Scientist: The target is a MarR family transcriptional regulator from Pseudonocardiaceae: MRLPHRSPLEALYEIVTTTTRGAEPALDALGLTMPTVYVLWAIDPDEPPPTMKAISERIDSTKSNLTFTTERLVELGYLTRTEDPSNRRFRVLALTPEGREAREAALAALDAACPLRKLGRKQLDQLFALLDHTLDD

The starting binder is a nanobody: EVQLVESGGGLVQPGGSLRLSCVGSGRTLSGSFNGWYRQAPGQEPEFLARIGLSDSTYYADSVKGRFTISRDLAKSTVYLQMDYLKPEDTAVYYCNAYNPKTQENAWGQGTQVTVSS

Structure prediction before any mutation:
Amino acid sequence: MRLPHRSPLEALYEIVTTTTRGAEPALDALGLTMPTVYVLWAIDPDEPPPTMKAISERIDSTKSNLTFTTERLVELGYLTRTEDPSNRRFRVLALTPEGREAREAALAALDAACPLRKLGRKQLDQLFALLDHTLDD
Amino acid sequence: EVQLVESGGGLVQPGGSLRLSCVGSGRTLSGSFNGWYRQAPGQEPEFLARIGLSDSTYYADSVKGRFTISRDLAKSTVYLQMDYLKPEDTAVYYCNAYNPKTQENAWGQGTQVTVSS
Repeated sequence: MRLPHRSPLEALYEIVTTTTRGAEPALDALGLTMPTVYVLWAIDPDEPPPTMKAISERIDSTKSNLTFTTERLVELGYLTRTEDPSNRRFRVLALTPEGREAREAALAALDAACPLRKLGRKQLDQLFALLDHTLDD
Repeated sequence: EVQLVESGGGLVQPGGSLRLSCVGSGRTLSGSFNGWYRQAPGQEPEFLARIGLSDSTYYADSVKGRFTISRDLAKSTVYLQMDYLKPEDTAVYYCNAYNPKTQENAWGQGTQVTVSS
């Protein structure tokens, strides 16, 4: 039996799965799963509340999956779903004050569980530059 | 660190009511999400109820309308009012406190609730 080879792709998958697994206790305490976290993550708290269509495009989600996860977030008290003031046919997703706290806590828990925190500042800057290059071309 | 102690469990007949208490010590429960969970022997833990930073509440479908979570921060106490109890509610009940700023996640040792004729 040979030891498995480690490639950049395998390392990325291991980092993601380690991060999500390590954050699970915090996410559970908040009532969150990764699908609901992706919705919260895709909402920029510094912009006007986005439409459901905008969020669907940001996270590449089906309409039915986004409706389900959004309903859970509304039930949890983290989002409100209201009509777009400029177009009554569209709905926008707004973070509640508690939703902002939950979003911040979920992202902090993921960051704390992420193995990349073992890297120093210069190493992280170099890594980001490489990753950003691959995502922007 | 916060220490949590549940109480108020016991034996109750079907259709009856119980009120569980969870007292925190060491740190204030202010700034924490609080939750109630239960586990029956041989089963996975089940989420029941959560009360958030602004006292908003959320319930699992299995207990919605029968259970009510509340808290009194001055007494560092979280409550679970359980009404219309059924035999399937028999379990050990645990309270939880999660502080999102410190990431502290604390659990009680549990209290037994038994619903039987």

Where do they meet?

Colleague: On a mostly helical surface. Numbering each chain sequentially, the binder's Phe33, Arg50 and Tyr98 gather around a nonpolar patch formed by the target's Ala26, Ala29 and Leu30. The binder's CDR2 loop hydrogen-bonds to target Glu98 and rests against Glu75 and Leu76. Every structure and outcome here is a prediction, with no binding measurements behind it.

Scientist: What does Ser56Tyr do in CDR2?

Colleague: The modelled interaction gets weaker. Ser56 hydrogen-bonds to target Glu98, and the much longer tyrosine probably cannot put its hydroxyl in the same place. The variant has no reliable placement on the target, so its contacts are unknown.

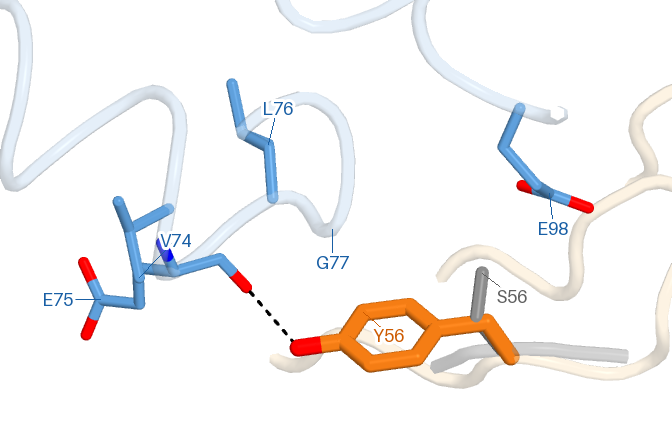
Ser56Tyr near target Glu75, Leu76 and Glu98, with the old side chain gray, the new one orange and target residues blue. Throughout, dashed lines are the polar contacts of just the one model drawn; some don't hold up in repeat predictions, and the text doesn't count them.

Scientist: And Tyr98Val, in CDR3?

Colleague: It is strongly disfavored by the calculation. The binder's tyrosine covers target Ala26, Ala29 and Leu30. No dependable complex emerges with valine, which is plausibly too short to span that patch.

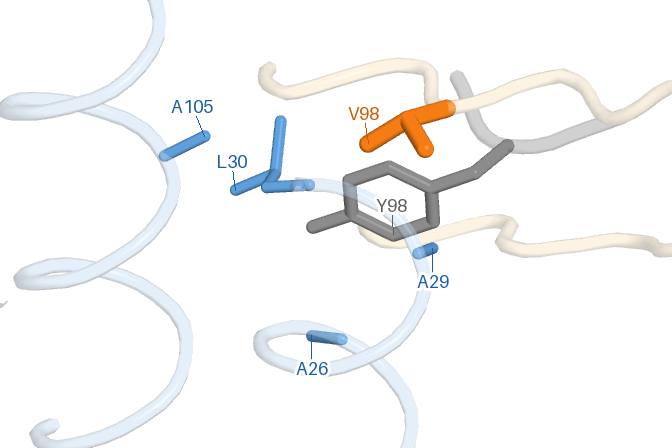
Tyr98Val beside target Ala26, Ala29 and Leu30.

Scientist: Suppose CDR2 takes Leu53Ile and Tyr58Phe together.

Colleague: Then the modelled interaction gets much weaker, and the docking is uncertain. Leu53 lies against target Glu98 and Glu101, its backbone bonding to Glu98, while Tyr58 rests on target Glu75 and Leu76. One swap moves a branch point and the other removes a hydroxyl; either could be responsible.

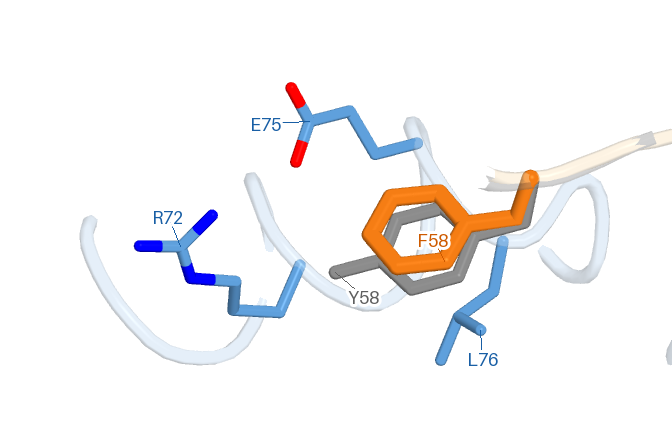
Tyr58Phe, overlaid on the earlier design's pose, with target Arg72, Glu75 and Leu76.

Scientist: What about Gly52Leu with Ser54Asn, in the same loop?

Colleague: The calculation heavily disfavors the pair and cannot place it reliably. Gly52 only grazes target Glu98, while Ser54 hydrogen-bonds to it through both backbone and side chain. Leucine may crowd the loop, or asparagine may disturb those bonds.

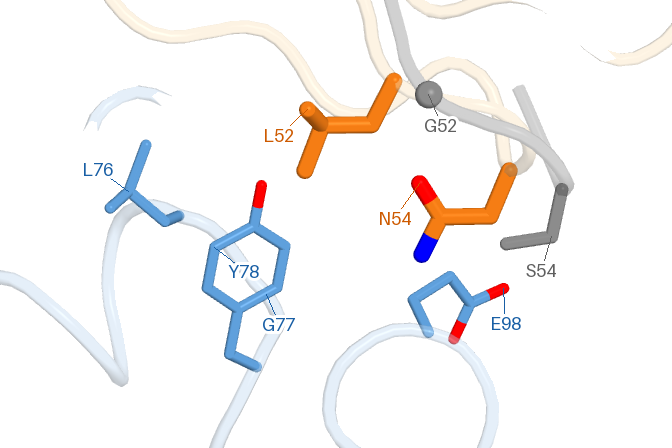
Gly52Leu and Ser54Asn near target Leu76, Tyr78 and Glu98.

Scientist: And Gly52Tyr with Ser54Arg?

Colleague: The modelled interaction is far weaker. Arginine could in principle replace serine's hydrogen bond to target Glu98 with a salt bridge, but no trustworthy arrangement emerges. Two large side chains may be more than this loop accommodates.

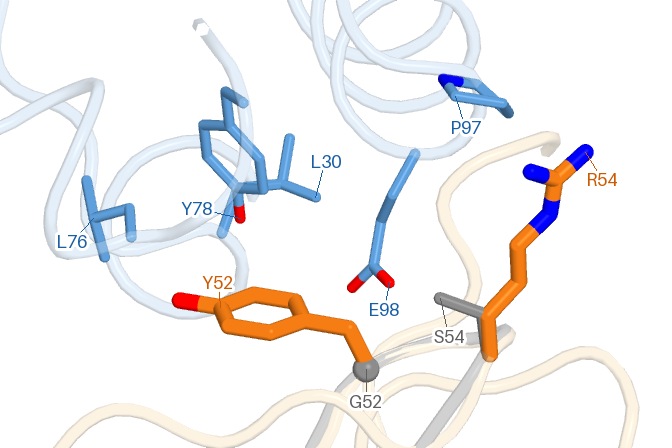
Gly52Tyr and Ser54Arg, overlaid on the earlier pose, with target Tyr78, Pro97 and Glu98.

Scientist: How does Tyr58Trp fare alone?

Colleague: It is strongly disfavored. The new contacts are uncertain, but tryptophan's broader ring system may not fit where tyrosine lies against target Glu75 and Leu76.

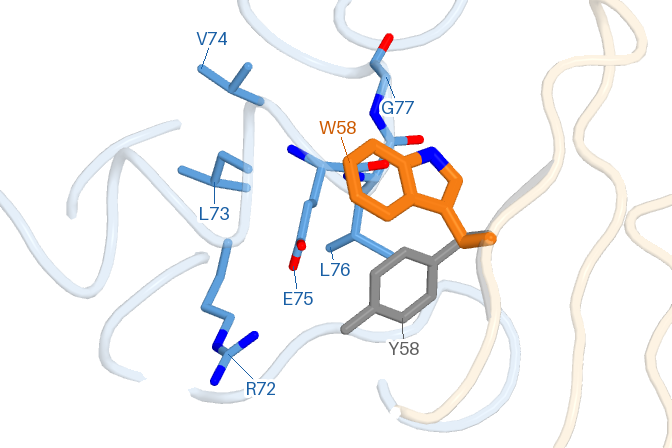
Tyr58Trp, overlaid on the earlier pose, beside target Arg72, Glu75 and Leu76.

Scientist: What happens with Gly52Ala in CDR2 and Asn96Glu in CDR3?

Colleague: The modelled interaction weakens sharply, leaving no convincing complex. The original residues only brush target Glu98 and Ala29, respectively. Position 52 may need glycine's small size or backbone freedom, or glutamate may bring an unpaired charge to the nonpolar patch.

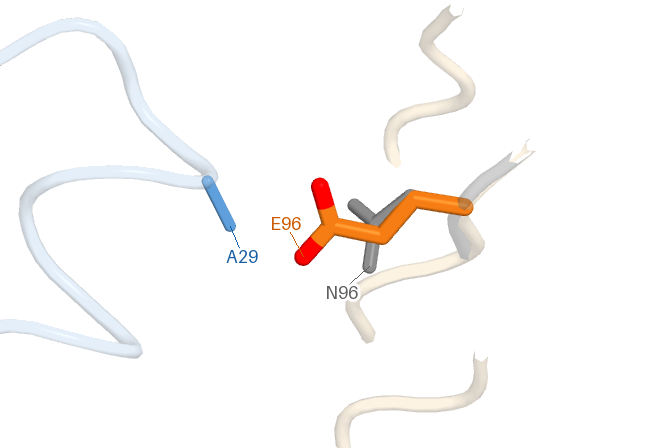
Asn96Glu, overlaid on the earlier pose, near target Ala29.

Scientist: And Gly52Tyr with Thr57Asp, both in CDR2?

Colleague: That variant is heavily disfavored, and its placement is unresolved. Thr57 sits at the edge of target Glu75, which could repel an aspartate. Losing Gly52 is a recurring suspect, though it always comes with another swap.

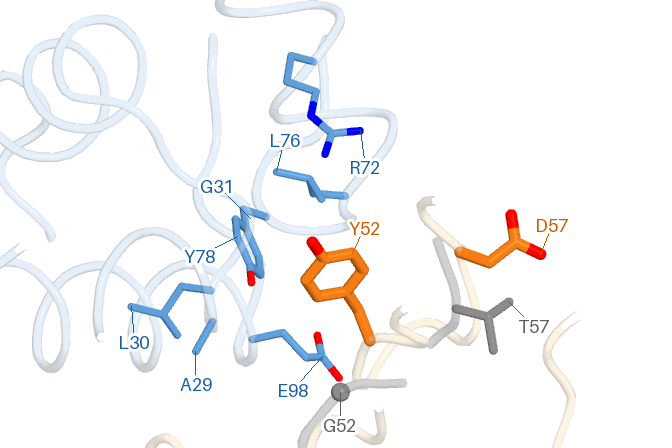
Gly52Tyr and Thr57Asp with target Arg72, Leu76, Tyr78 and Glu98.

Scientist: What about Phe33Tyr in CDR1, with Ser54Thr?

Colleague: The modelled interaction gets much weaker, with no reliable geometry. Phe33 nestles against target Leu30, Tyr78 and Glu98, where an added hydroxyl could be costly to bury. Threonine also adds a methyl near Glu98, so the blame cannot be assigned. The starting sequence remains the best design so far.

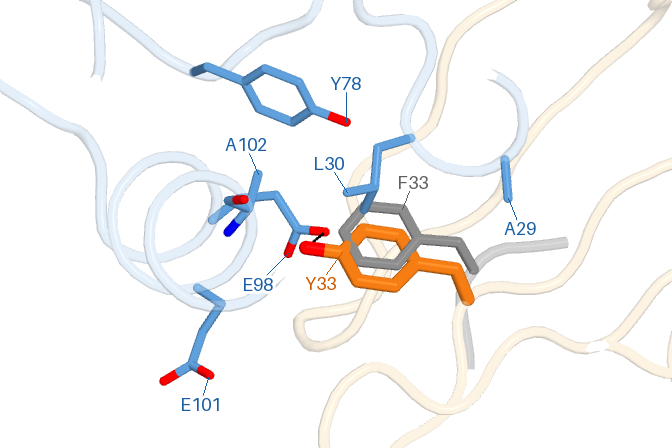
Phe33Tyr among target Leu30, Tyr78 and Glu98.

Scientist: How about Leu53Ile with Tyr98Phe?

Colleague: This pair is favored by the calculation and becomes the best design so far. Ile53 keeps the backbone bond to target Glu98 and the contact with Glu101, though it no longer packs against Glu98. Binder Phe98 still covers target Ala26, Ala29 and Leu30, and adds Ala105. A ring without a hydroxyl may suit that nonpolar surface, but neither swap is tested alone.

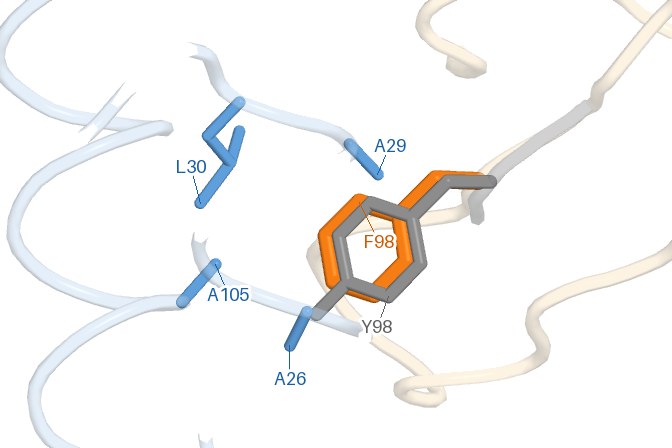
Tyr98Phe with target Ala26, Ala29, Leu30 and Ala105.

Scientist: On that design, what do Ser54Thr and the CDR3 swap Pro100Ala do?

Colleague: They make the modelled interaction weaker, so neither is kept. Ser54 now bonds to target Glu98 only through its backbone; threonine adds a side-chain bond and packing against Pro97 and Glu98. Pro100 skims target Glu101 and Ala105, and alanine only the latter. Elsewhere, binder Phe33 gains target Ala102, but Ser56 trades its Glu98 bond for packing, framework Tyr37 loses its bond to the target's Asp28 backbone, and Phe98 loses Ala105. Those losses may outweigh the gains.

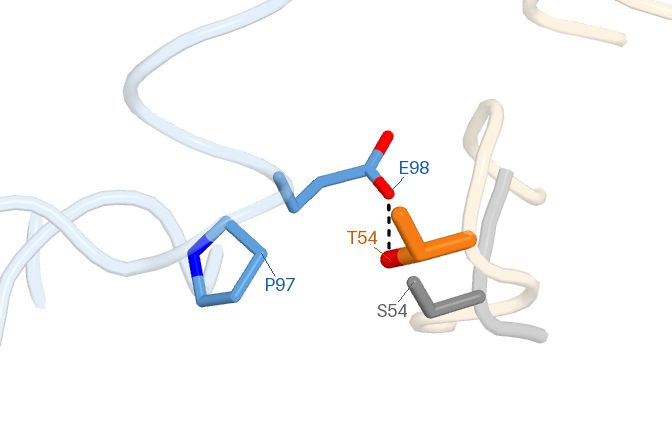
Ser54Thr beside target Pro97 and Glu98.

Scientist: And Ser54His by itself?

Colleague: The modelled interaction gets stronger, and histidine is carried forward. It keeps the backbone bond to target Glu98 and lies against Pro97 and Glu98. Binder Asp55 gains a backbone bond to Glu98, and Phe33 gains target Glu101 and Ala102, although Tyr37 loses its Asp28 bond. Threonine reaches Pro97 too, so the benefit may lie in how the surrounding residues settle.

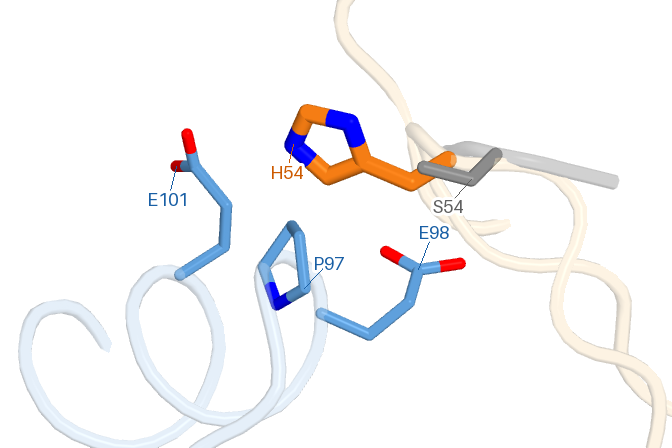
Ser54His with target Pro97, Glu98 and Glu101.

Scientist: What does Asp55Asn do next door?

Colleague: The modelled interaction is essentially unchanged, and the swap is not kept. Both residues bond to target Glu98 through the backbone, which may explain why removing the negative charge matters little.

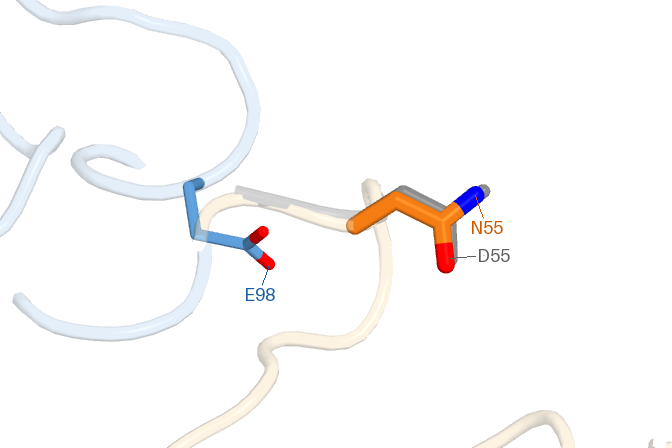
Asp55Asn beside target Glu98.

Scientist: What about Phe33Ile with Phe98Val?

Colleague: The calculation strongly disfavors them. Ile33 keeps target Leu30 and Glu101 but loses Tyr78 and Ala102; Val98 keeps Ala29 and Leu30 but loses Ala26 and Ala105. The binder shifts, and its Arg50 loses both the packing against Leu30 and its bonds to the target backbone at Asp28 and Ala29. Binder Tyr37 now bonds to the backbone of target Ala29 and Gly31, and binder Phe47 meets Leu76, apparently without compensating. The smaller side chains seem unable to fill the space the rings occupy.

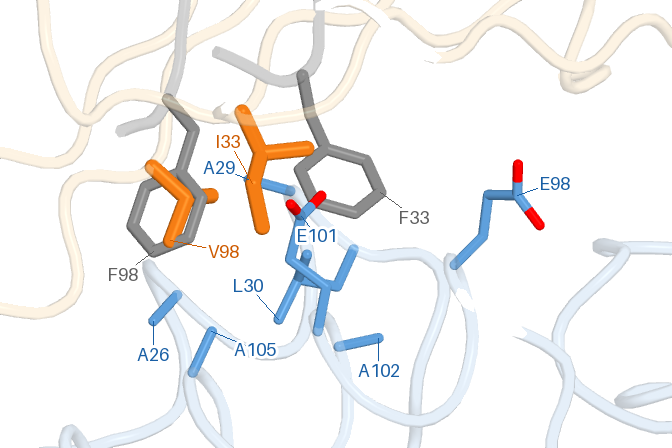
Phe33Ile and Phe98Val with target Ala26, Ala29, Leu30, Glu101 and Ala102.

Scientist: And Asp55Asn together with Pro100Ala?

Colleague: That combination is favored, giving a new best design so far. Asn55 retains the backbone bond to target Glu98, while Ala100 gives up proline's faint contact with Glu101 and still grazes Ala105. Since Asp55Asn alone is neutral, Pro100Ala seems to help in this setting, although it is disfavored alongside Ser54Thr. The contacts do not explain the gain.

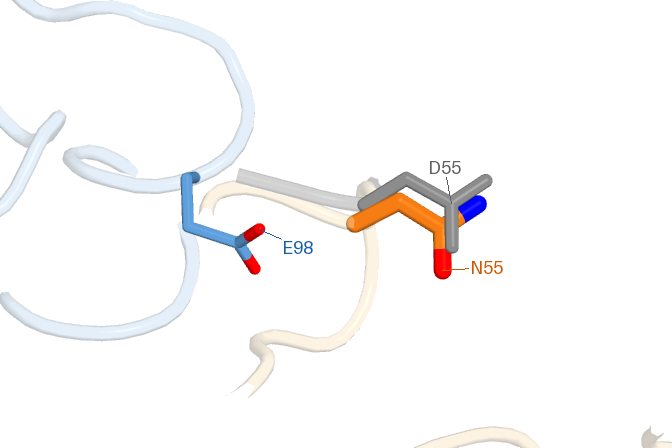
Asp55Asn near target Glu98.

Scientist: What happens with Phe33Trp and the CDR2 swap Arg50Ile?

Colleague: The modelled interaction becomes far weaker, with no dependable placement. Phe33 fits among target Leu30, Tyr78, Glu98, Glu101 and Ala102, where tryptophan may be too large. Arg50 rests on target Ala29 and Leu30 and bonds to the backbone of Asp28 and Ala29, bonds that isoleucine's side chain cannot make. Either change could account for the loss.

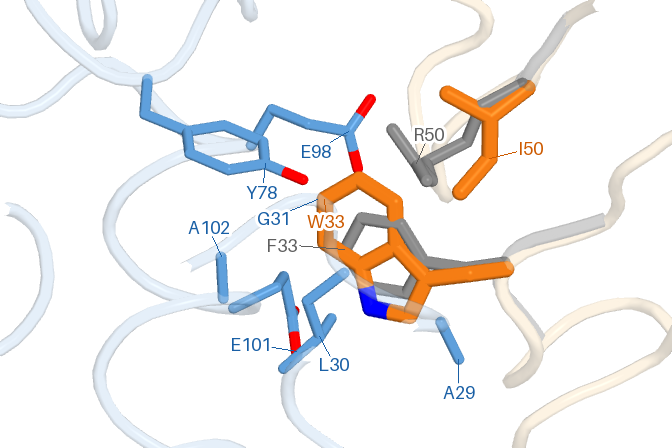
Phe33Trp and Arg50Ile, overlaid on the earlier pose, with target Ala29, Leu30, Tyr78 and Glu98.

Scientist: Which design is best overall?

Colleague: The one carrying Leu53Ile, Ser54His, Asp55Asn, Tyr98Phe and Pro100Ala. Its modelled interaction is far stronger than the starting design's, and its interface is confidently predicted. Its sequence is: EVQLVESGGGLVQPGGSLRLSCVGSGRTLSGSFNGWYRQAPGQEPEFLARIGIHNSTYYADSVKGRFTISRDLAKSTVYLQMDYLKPEDTAVYYCNAFNAKTQENAWGQGTQVTVSS

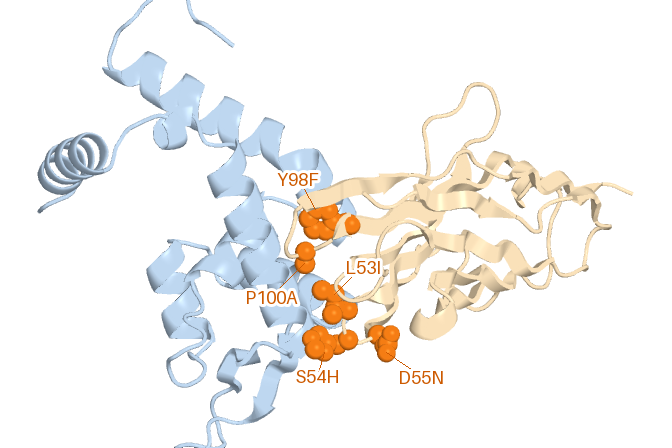
The final complex, with the target pale blue, the binder pale orange and side chains that differ from the start as orange spheres.

Scientist: So what does this target want from a binder?

Colleague: The predictions favor phenylalanines at binder positions 33 and 98, covering the nonpolar surface around target Leu30, and arginine at 50, bonding to the backbone of Asp28 and Ala29. They favor a CDR2 that holds target Glu98 through the backbone of residues 53 to 56 and the Ser56 hydroxyl, with Ile53 against Glu101 and His54 against Pro97. Binder Tyr58 lies on target Arg72, Glu75 and Leu76 and hydrogen-bonds to Arg72. In CDR3, alanine suits position 100 in this design, while Gln103 and Asn105 bond to the target backbone at Ala105 and Pro25, respectively.

The clearest things to avoid are tyrosine at 56, tryptophan at 58 and valine at 98, each disfavored alone. Replacing Phe33, Arg50 or Gly52 also looks risky in the predictions, though that evidence comes only from paired swaps.